Client: How does a binder grip a site that combines an exposed strand edge, whose backbone needs hydrogen-bond partners, with a helix mixing greasy and acidic side chains? My target is a plant bHLH transcription factor ACT-like domain-containing protein from Pentapetalae.

Target sequence: MDAFVYINKLKLQVEAIKREYQHLINHVQEVKVEKIGTGYLKVMITCKKGEEVLMSILEAFDKLNVNVMQARVSCTHFFRMEAIVDANIDATILSEAILNAIQSPT

Starting 77-residue minibinder: SPGEVIIIVKINGREVRFEGPKKDEKLFLKAVILYIRRQLAKLKSEGVKNPTLEILMNGEPKTLEDLIKIYEELIAQ

Here is the predicted structure of the unmutated complex.
């Protein structure tokens, strides 16, 4: 086998592995939504940092008529948000909306 | 703690605490400014005419205009 062809094949394999690895770590995220009382939900979000993450989450809340009562937000190593919200929707619906927002930030 | 930025925003009694490392201050300020503008716009659309706004940055009172100026100085570096 020509050494040039073999080296180029290895380079392509390395780049494919790098892309697959980056894809996997970019999808690491956790969203937990719990009912804590009549009309109140507790939201806990951890995901990769990004400039538009908070804004995308707030847009999702607005579309679902969700009001933030209290929240703590940090960006130390990951985006983290812990909030109590006033909402008339099922926790599963809110959780799915948040997941969609952090996967496709605007 | 040293090297941390803490911004507390209270709008009409609803408080949000933003916390993160100072090295992320630029991104942090952008997010806070957008949050404030969005919350004020939402309150206006709901008929609230004079919402209250209080901002503390590392314990020091700030206006929204103060945050925008600090952010603009950071992006000019």
């Amino acid at each position: 086998m020509d050494a040039f062809v073999y080296i180029n094949k290895l380079k392509l394999q390395v780049e494919a592995i790098k892309r697959e690895y980056q894809h996997l770590i970019n999808h690491v995220q956790e969203v937990k939504v719990e009912k804590i009382g009549t009309g109140y939900l507790k939201v806990m979000i951890t995901c990769k940092k990004g400039e538009e993450v908070l804004m995308s989450i707030l847009e999702a809340f607005d579309k679902l008529n969700v009001n933030v009562m209290q929240a703590r937000v940090s960006c130390t190593h990951f985006f983290r948000m812990e909030a109590i919200v006033d909402a008339n929707i099922d926790a599963t619906i809110l959780s799915e909306a948040i997941l969609n927002a952090i996967q496709s930030p605007t | 703690s040293p090297g941390e930025v803490i911004i507390i925003v209270k709008i009409n009694g609803r408080e949000v605490r933003f916390e993160g490392p100072k090295k992320d201050e630029k991104l942090f300020l952008k997010a806070v400014i957008l949050y404030i503008r969005r919350q004020l716009a939402k309150l206006k659309s709901e008929g609230v005419k004079n919402p209250t706004l209080e901002i503390l940055m590392n314990g020091e009172p700030k206006t929204l205009e103060d945050l925008i100026k600090i952010y603009e100085e950071l992006i000019a570096q």

Consultant: The binder pairs its second strand with that edge and lays its first helix against the target's helix. Every structure and outcome here is computed rather than measured.

Client: Binder Gly20, on the second strand, has no steady target contact. Would you expect glycine 20 to isoleucine to help?

Consultant: No, predicted engagement seems unaffected. Isoleucine grazes target Val73, and binder Phe28 gains contact with target Phe79, without evident benefit. The start remains our reference, the best design so far, and only improvements replace it.

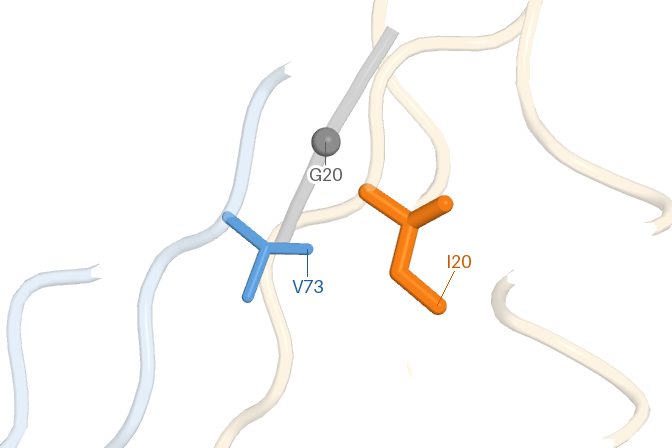
Glycine 20 to isoleucine near target Val73, with the old residue gray, the new orange and the target's residues blue. These views use one predicted model apiece and draw its polar contacts as dashes; only those that persist from model to model count as bonds in the text.

Client: Binder Arg38, on the first helix, rests against target Glu59. Predict the consequence of arginine 38 to valine.

Consultant: Probably no change in engagement. Valine only brushes target Leu58, which suggests the arginine's contact contributes little in this design.

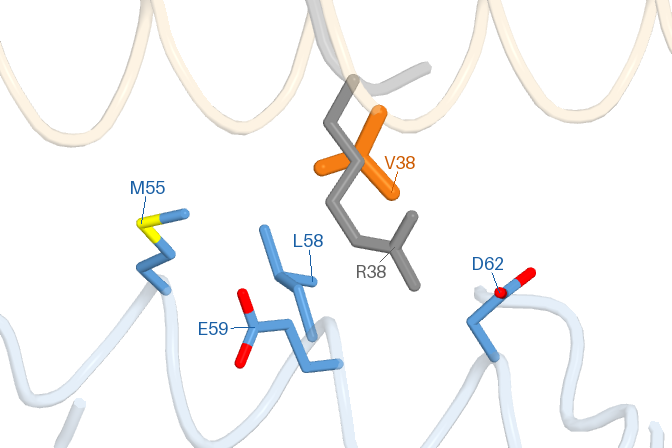
Arginine 38 to valine, with target Met55, Leu58, Glu59 and Asp62.

Client: Characterise leucine 43 to lysine, at a position on that binder helix with no lasting target contact.

Consultant: Neutral: predicted binding is unaltered. Lysine finds no partner either, so its charge presumably lies too far away to matter.

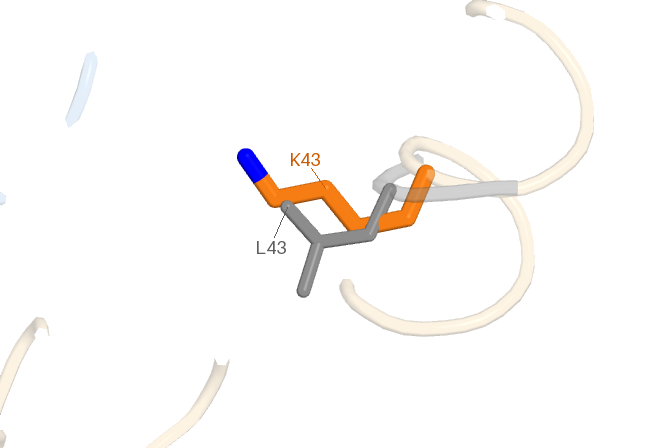
Leucine 43 to lysine, with no target residue close enough to draw.

Client: Binder Arg14, on the second strand, lies against target Asn67. Should arginine 14 to glutamate help?

Consultant: No, it is predicted to hinder engagement. Glutamate loses hold of the target, although binder Val16 now meets target Met69. A shorter, negative side chain may be a poor match for this fairly acidic site.

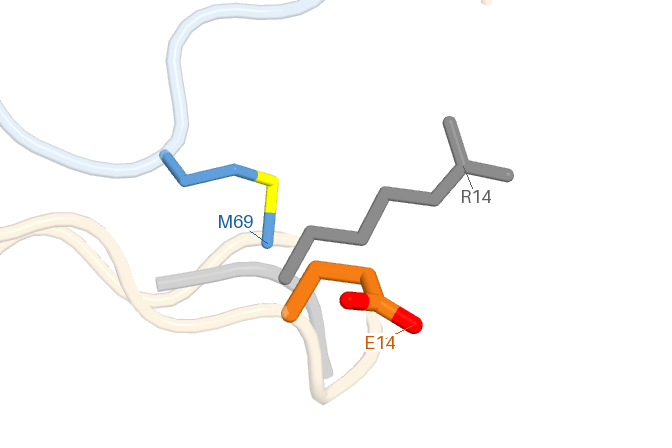
Arginine 14 to glutamate, with target Met69.

Client: On the same strand, binder Phe18 just reaches target Leu54. What follows from phenylalanine 18 to glutamate?

Consultant: Weaker engagement is expected. This mutant's modelled position is too uncertain to describe its contacts. Plausibly, a charge is costly where an aromatic ring faces hydrophobic neighbours.

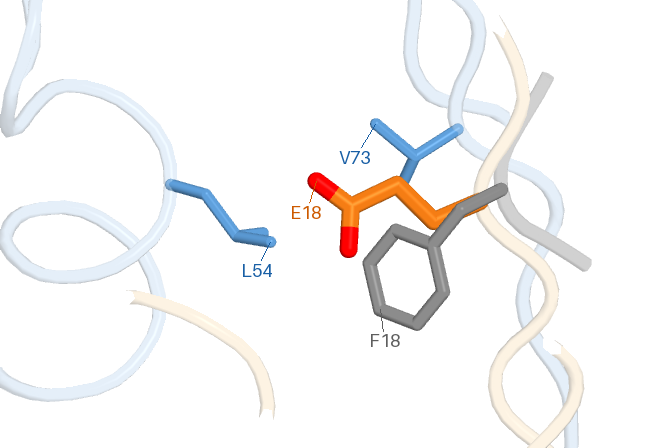
Phenylalanine 18 to glutamate, with target Leu54 and Val73.

Client: Back at the binder's contact with target Asn67, how would you characterise arginine 14 to glutamine?

Consultant: Neutral: computed binding is about the same. Glutamine lightly touches target Val68 and Met69. It is about the size of glutamate, so glutamate's penalty probably reflects its charge or its inability to donate hydrogen bonds, more than its length.

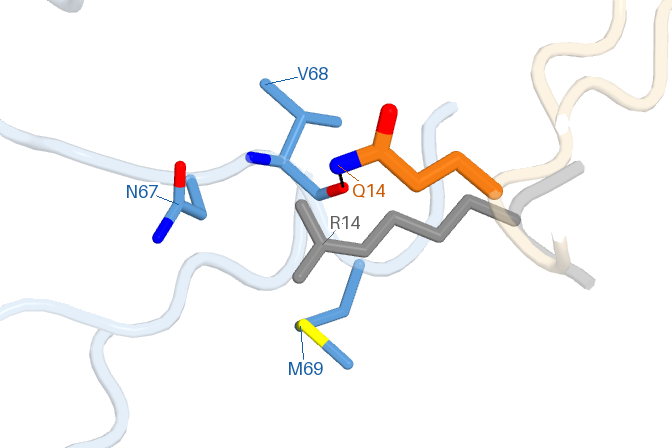
Arginine 14 to glutamine, with target Asn67, Val68 and Met69.

Client: Binder Val9, on the first strand, makes no steady target contact. Would valine 9 to alanine help?

Consultant: Yes, the predicted gain is large, and this mutant becomes the reference. Alanine also stays off the target, but binder Glu4 gains a salt bridge to target Arg72, binder Arg14 a hydrogen bond to target Asn67, and binder Arg17 a backbone hydrogen bond with target Met69. The smaller side chain may let the binder's sheet settle better against the target's edge.

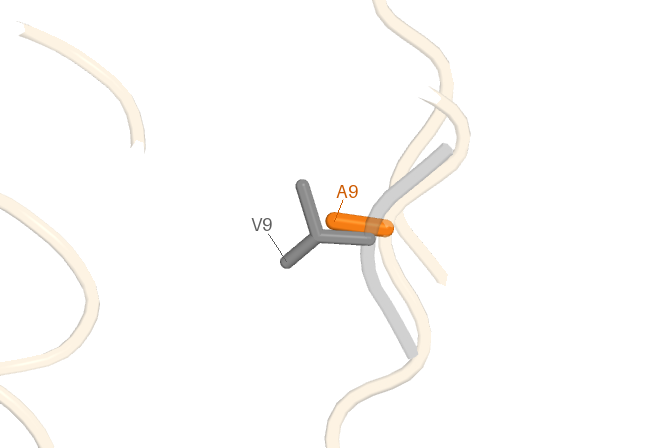
Valine 9 to alanine, with no target residue close enough to draw.

Client: Binder Lys42, on the first helix, forms a salt bridge with target Asp62 and a hydrogen bond with target Asn65. Predict the effect of lysine 42 to histidine.

Consultant: Probably weaker engagement. Histidine hydrogen-bonds to target Asn67 instead, and the binder shifts. Its Arg14 leaves that asparagine, its Glu4 loses the salt bridge, and its Arg17 approaches the like-charged target Arg72. Histidine likely lacks the reach and charge to replace lysine.

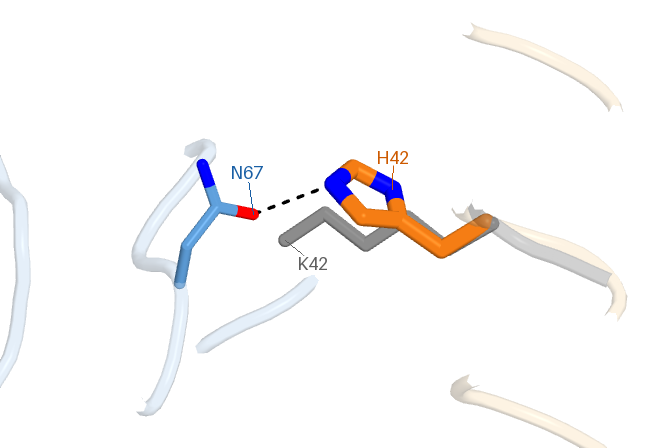
Lysine 42 to histidine, with target Asn67.

Client: In the reference, binder Arg14 both touches and hydrogen-bonds to target Asn67. Characterise arginine 14 to histidine.

Consultant: Unfavourable: predicted binding suffers. Histidine settles on target Met69 and the binder moves. Its Arg17 trades a backbone bond with target Met69 for one with target Val73 and nears target Arg72, which loses its salt bridge. Altered strand pairing and repulsion may both contribute.

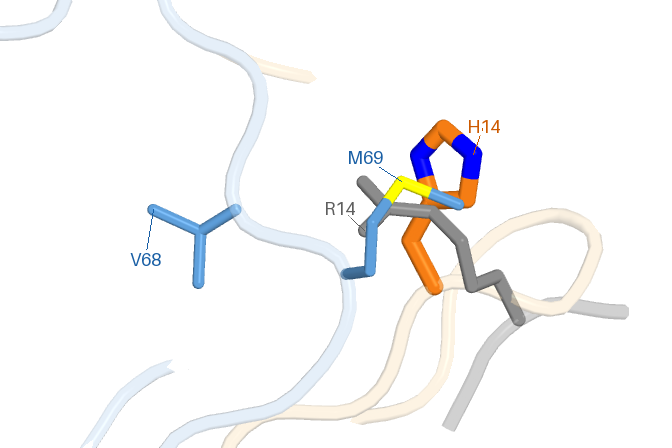
Arginine 14 to histidine, with target Val68 and Met69.

Client: Would arginine 14 to leucine, replacing that same partner of target Asn67, help?

Consultant: No, it is expected to hinder engagement greatly. Leucine lies against target Met69, and the distant hydrogen bond from binder Lys23 to target Thr76 disappears. Hydrophobic contact apparently cannot substitute for a polar tip here.

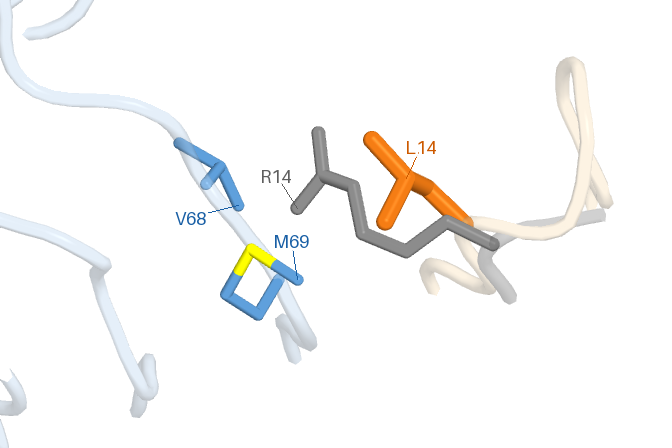
Arginine 14 to leucine, with target Val68 and Met69.

Client: What do you predict for arginine 14 to glutamate in this reference, where the arginine hydrogen-bonds to target Asn67?

Consultant: Probably weaker engagement again. Glutamate keeps no steady contact. Together, the variants suggest this position suits a long, flexible hydrogen-bond donor.

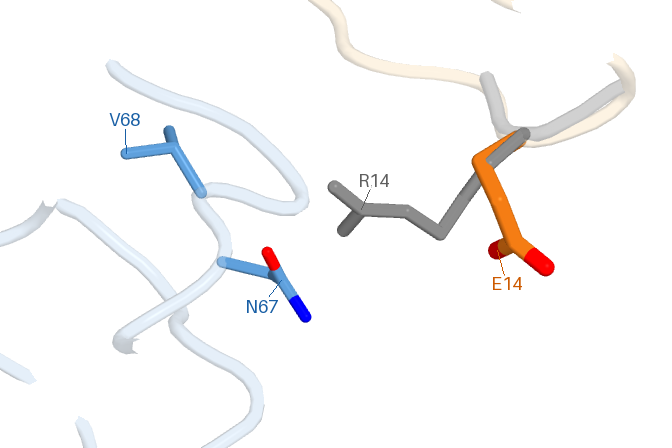
Arginine 14 to glutamate, with target Asn67 and Val68.

Client: Binder Arg17, on the second strand, pairs its backbone with target Met69 and Ala71 and leans on target Gln70. Characterise arginine 17 to glycine.

Consultant: Unfavourable: modelled binding suffers. Only the bond with target Ala71 survives, and binder Arg14 loses its hydrogen bond to target Asn67. Glycine removes side-chain packing and probably loosens the strand, so even backbone pairing can depend on the residue.

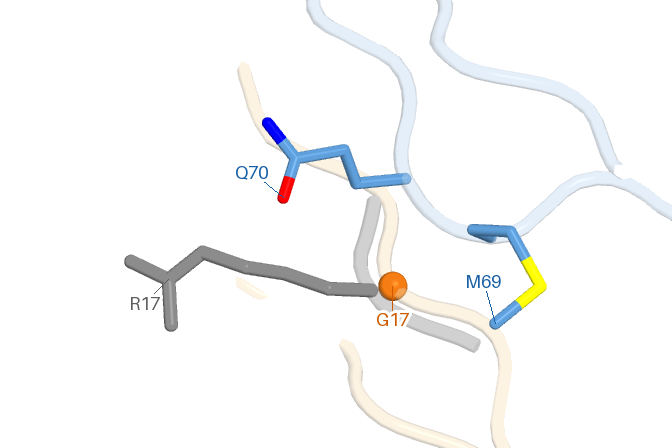
Arginine 17 to glycine, with target Met69 and Gln70.

Client: Binder Glu25, on the first helix, has no regular target partner. Would you expect glutamate 25 to leucine to help?

Consultant: Yes, predicted engagement improves, so the mutation joins Ala9 in the reference. Leucine has no target partner either, while binder Arg14 loses its hydrogen bond to target Asn67 and binder Leu27 leaves target Glu51. The contacts do not explain the gain.

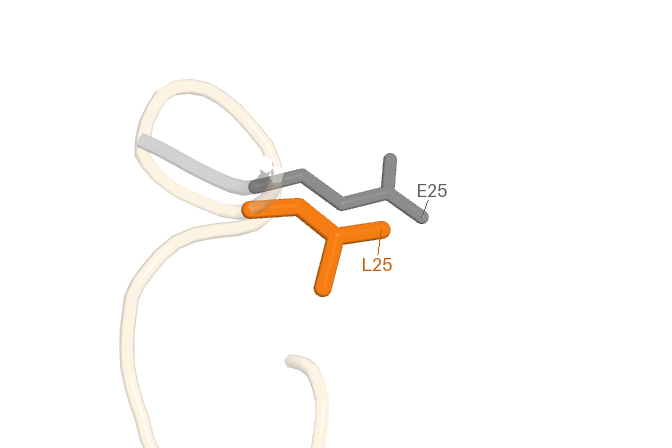
Glutamate 25 to leucine, with no target residue close enough to draw.

Client: Further along that helix, binder Lys30 rests on target Met55. Predict the consequence of lysine 30 to methionine.

Consultant: Probably weaker engagement. Methionine merely skims target Glu51, though binder Leu27 regains contact there. With similar length but no charge, methionine may forfeit attraction to target Glu51 and Glu52.

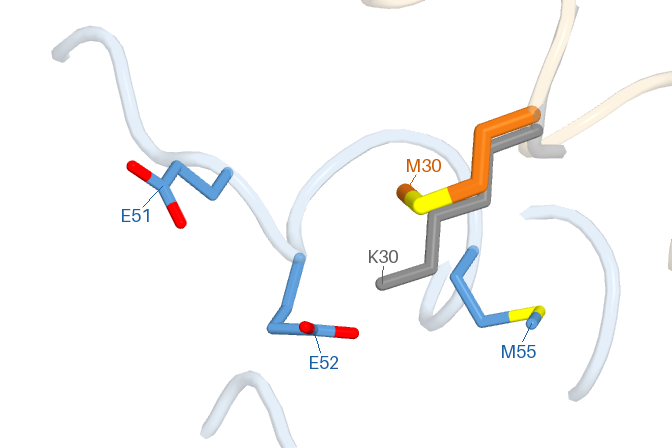
Lysine 30 to methionine, with target Glu51, Glu52 and Met55.

Client: And how would you describe lysine 30 to threonine, at that same contact with target Met55?

Consultant: Strongly unfavourable: predicted binding falls a long way. Threonine makes no lasting contact. It lacks both charge and reach, and its branching suits helices poorly, which could explain the larger penalty.

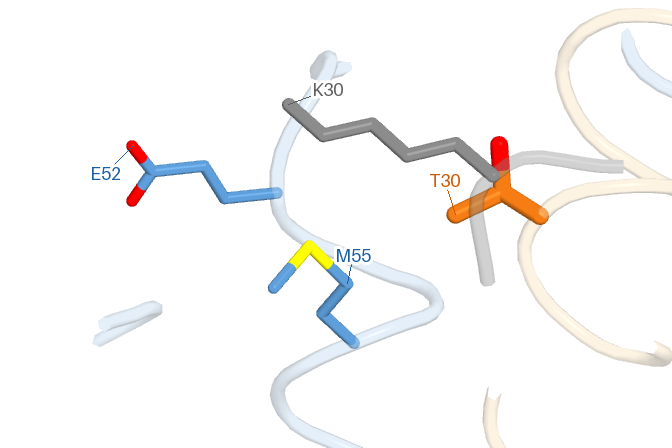
Lysine 30 to threonine, with target Glu52 and Met55.

Client: Binder Lys23, early in the first helix, hydrogen-bonds to Thr76 in a target loop. Should lysine 23 to serine help?

Consultant: No, engagement is predicted to be far weaker. Serine holds no steady contact. Although it can form hydrogen bonds, it is probably too short to span the gap.

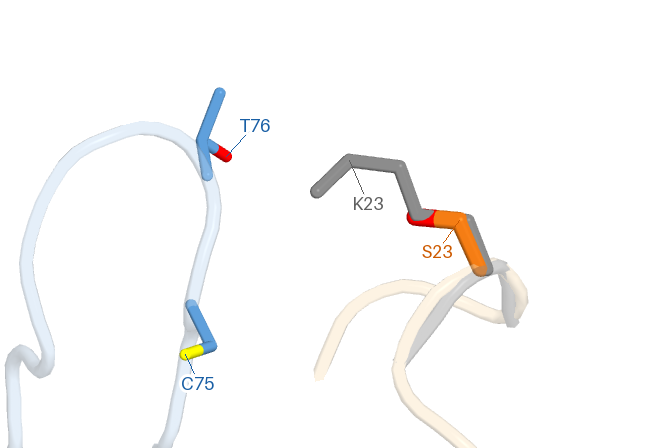
Lysine 23 to serine, with target Cys75 and Thr76.

Client: In the current reference, binder Gly20 grazes target Val73. What do you predict for glycine 20 to isoleucine here?

Consultant: Probably stronger engagement, making this mutant the reference. Isoleucine still only grazes target Val73, but binder Phe28 gains contacts with target Leu54 and Ser74, and binder Leu27 with target Glu51. The added bulk may help seat the binder's helix. The same mutation is neutral in the starting design, so its value appears to depend on Ala9, Leu25 or both.

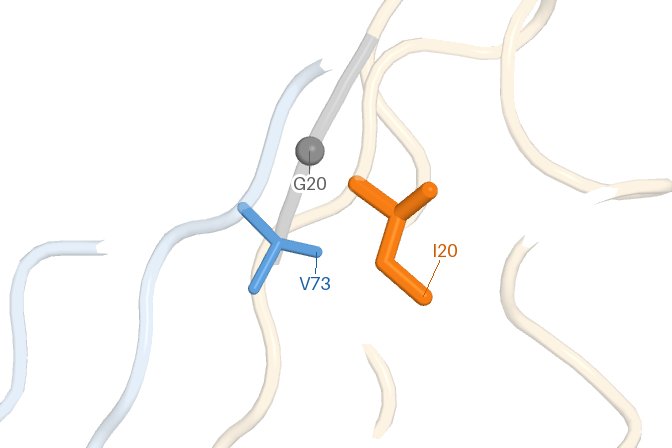
Glycine 20 to isoleucine, with target Val73.

Client: Which design ranks best overall?

Consultant: The one combining valine 9 to alanine, glutamate 25 to leucine and glycine 20 to isoleucine. Its predicted binding is far better than the start's, and its interface is modelled with confidence.

Final sequence: SPGEVIIIAKINGREVRFEIPKKDLKLFLKAVILYIRRQLAKLKSEGVKNPTLEILMNGEPKTLEDLIKIYEELIAQ

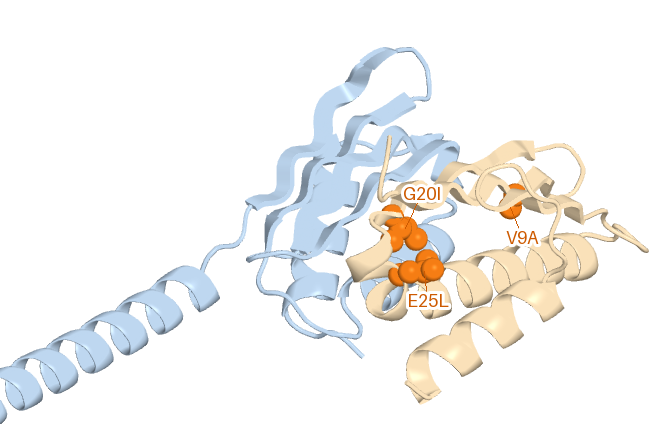
The whole final complex, with the target pale blue, the binder pale orange and side chains that differ from the start as orange spheres.

Client: So what does this target want from a binder?

Consultant: The predictions favour a firm strand, with binder Arg17 and Glu19 pairing backbones along target Met69, Ala71 and Val73. Beside it, hydrophobic binder residues Phe28, Ala31, Leu34 and Tyr35 cover target Leu54, Met55, Leu58 and Phe79.

Around the rim, they favour long polar side chains. In the final model, binder Arg14 and Lys23 hydrogen-bond to the backbones of target Val68 and Cys75 respectively, binder Lys42 bonds to target Asn65, and binder Lys30 lies on target Met55. Binder Arg38 forms a salt bridge with target Asp62, though valine is tolerated there in the starting design. Small Ala9 and hydrophobic Ile20 and Leu25 in the binder seem to help indirectly.

The predictions argue against glutamate at binder positions 14 and 18, leucine or histidine at 14, glycine at 17, and trading the lysines at 23, 30 and 42 for shorter or uncharged residues.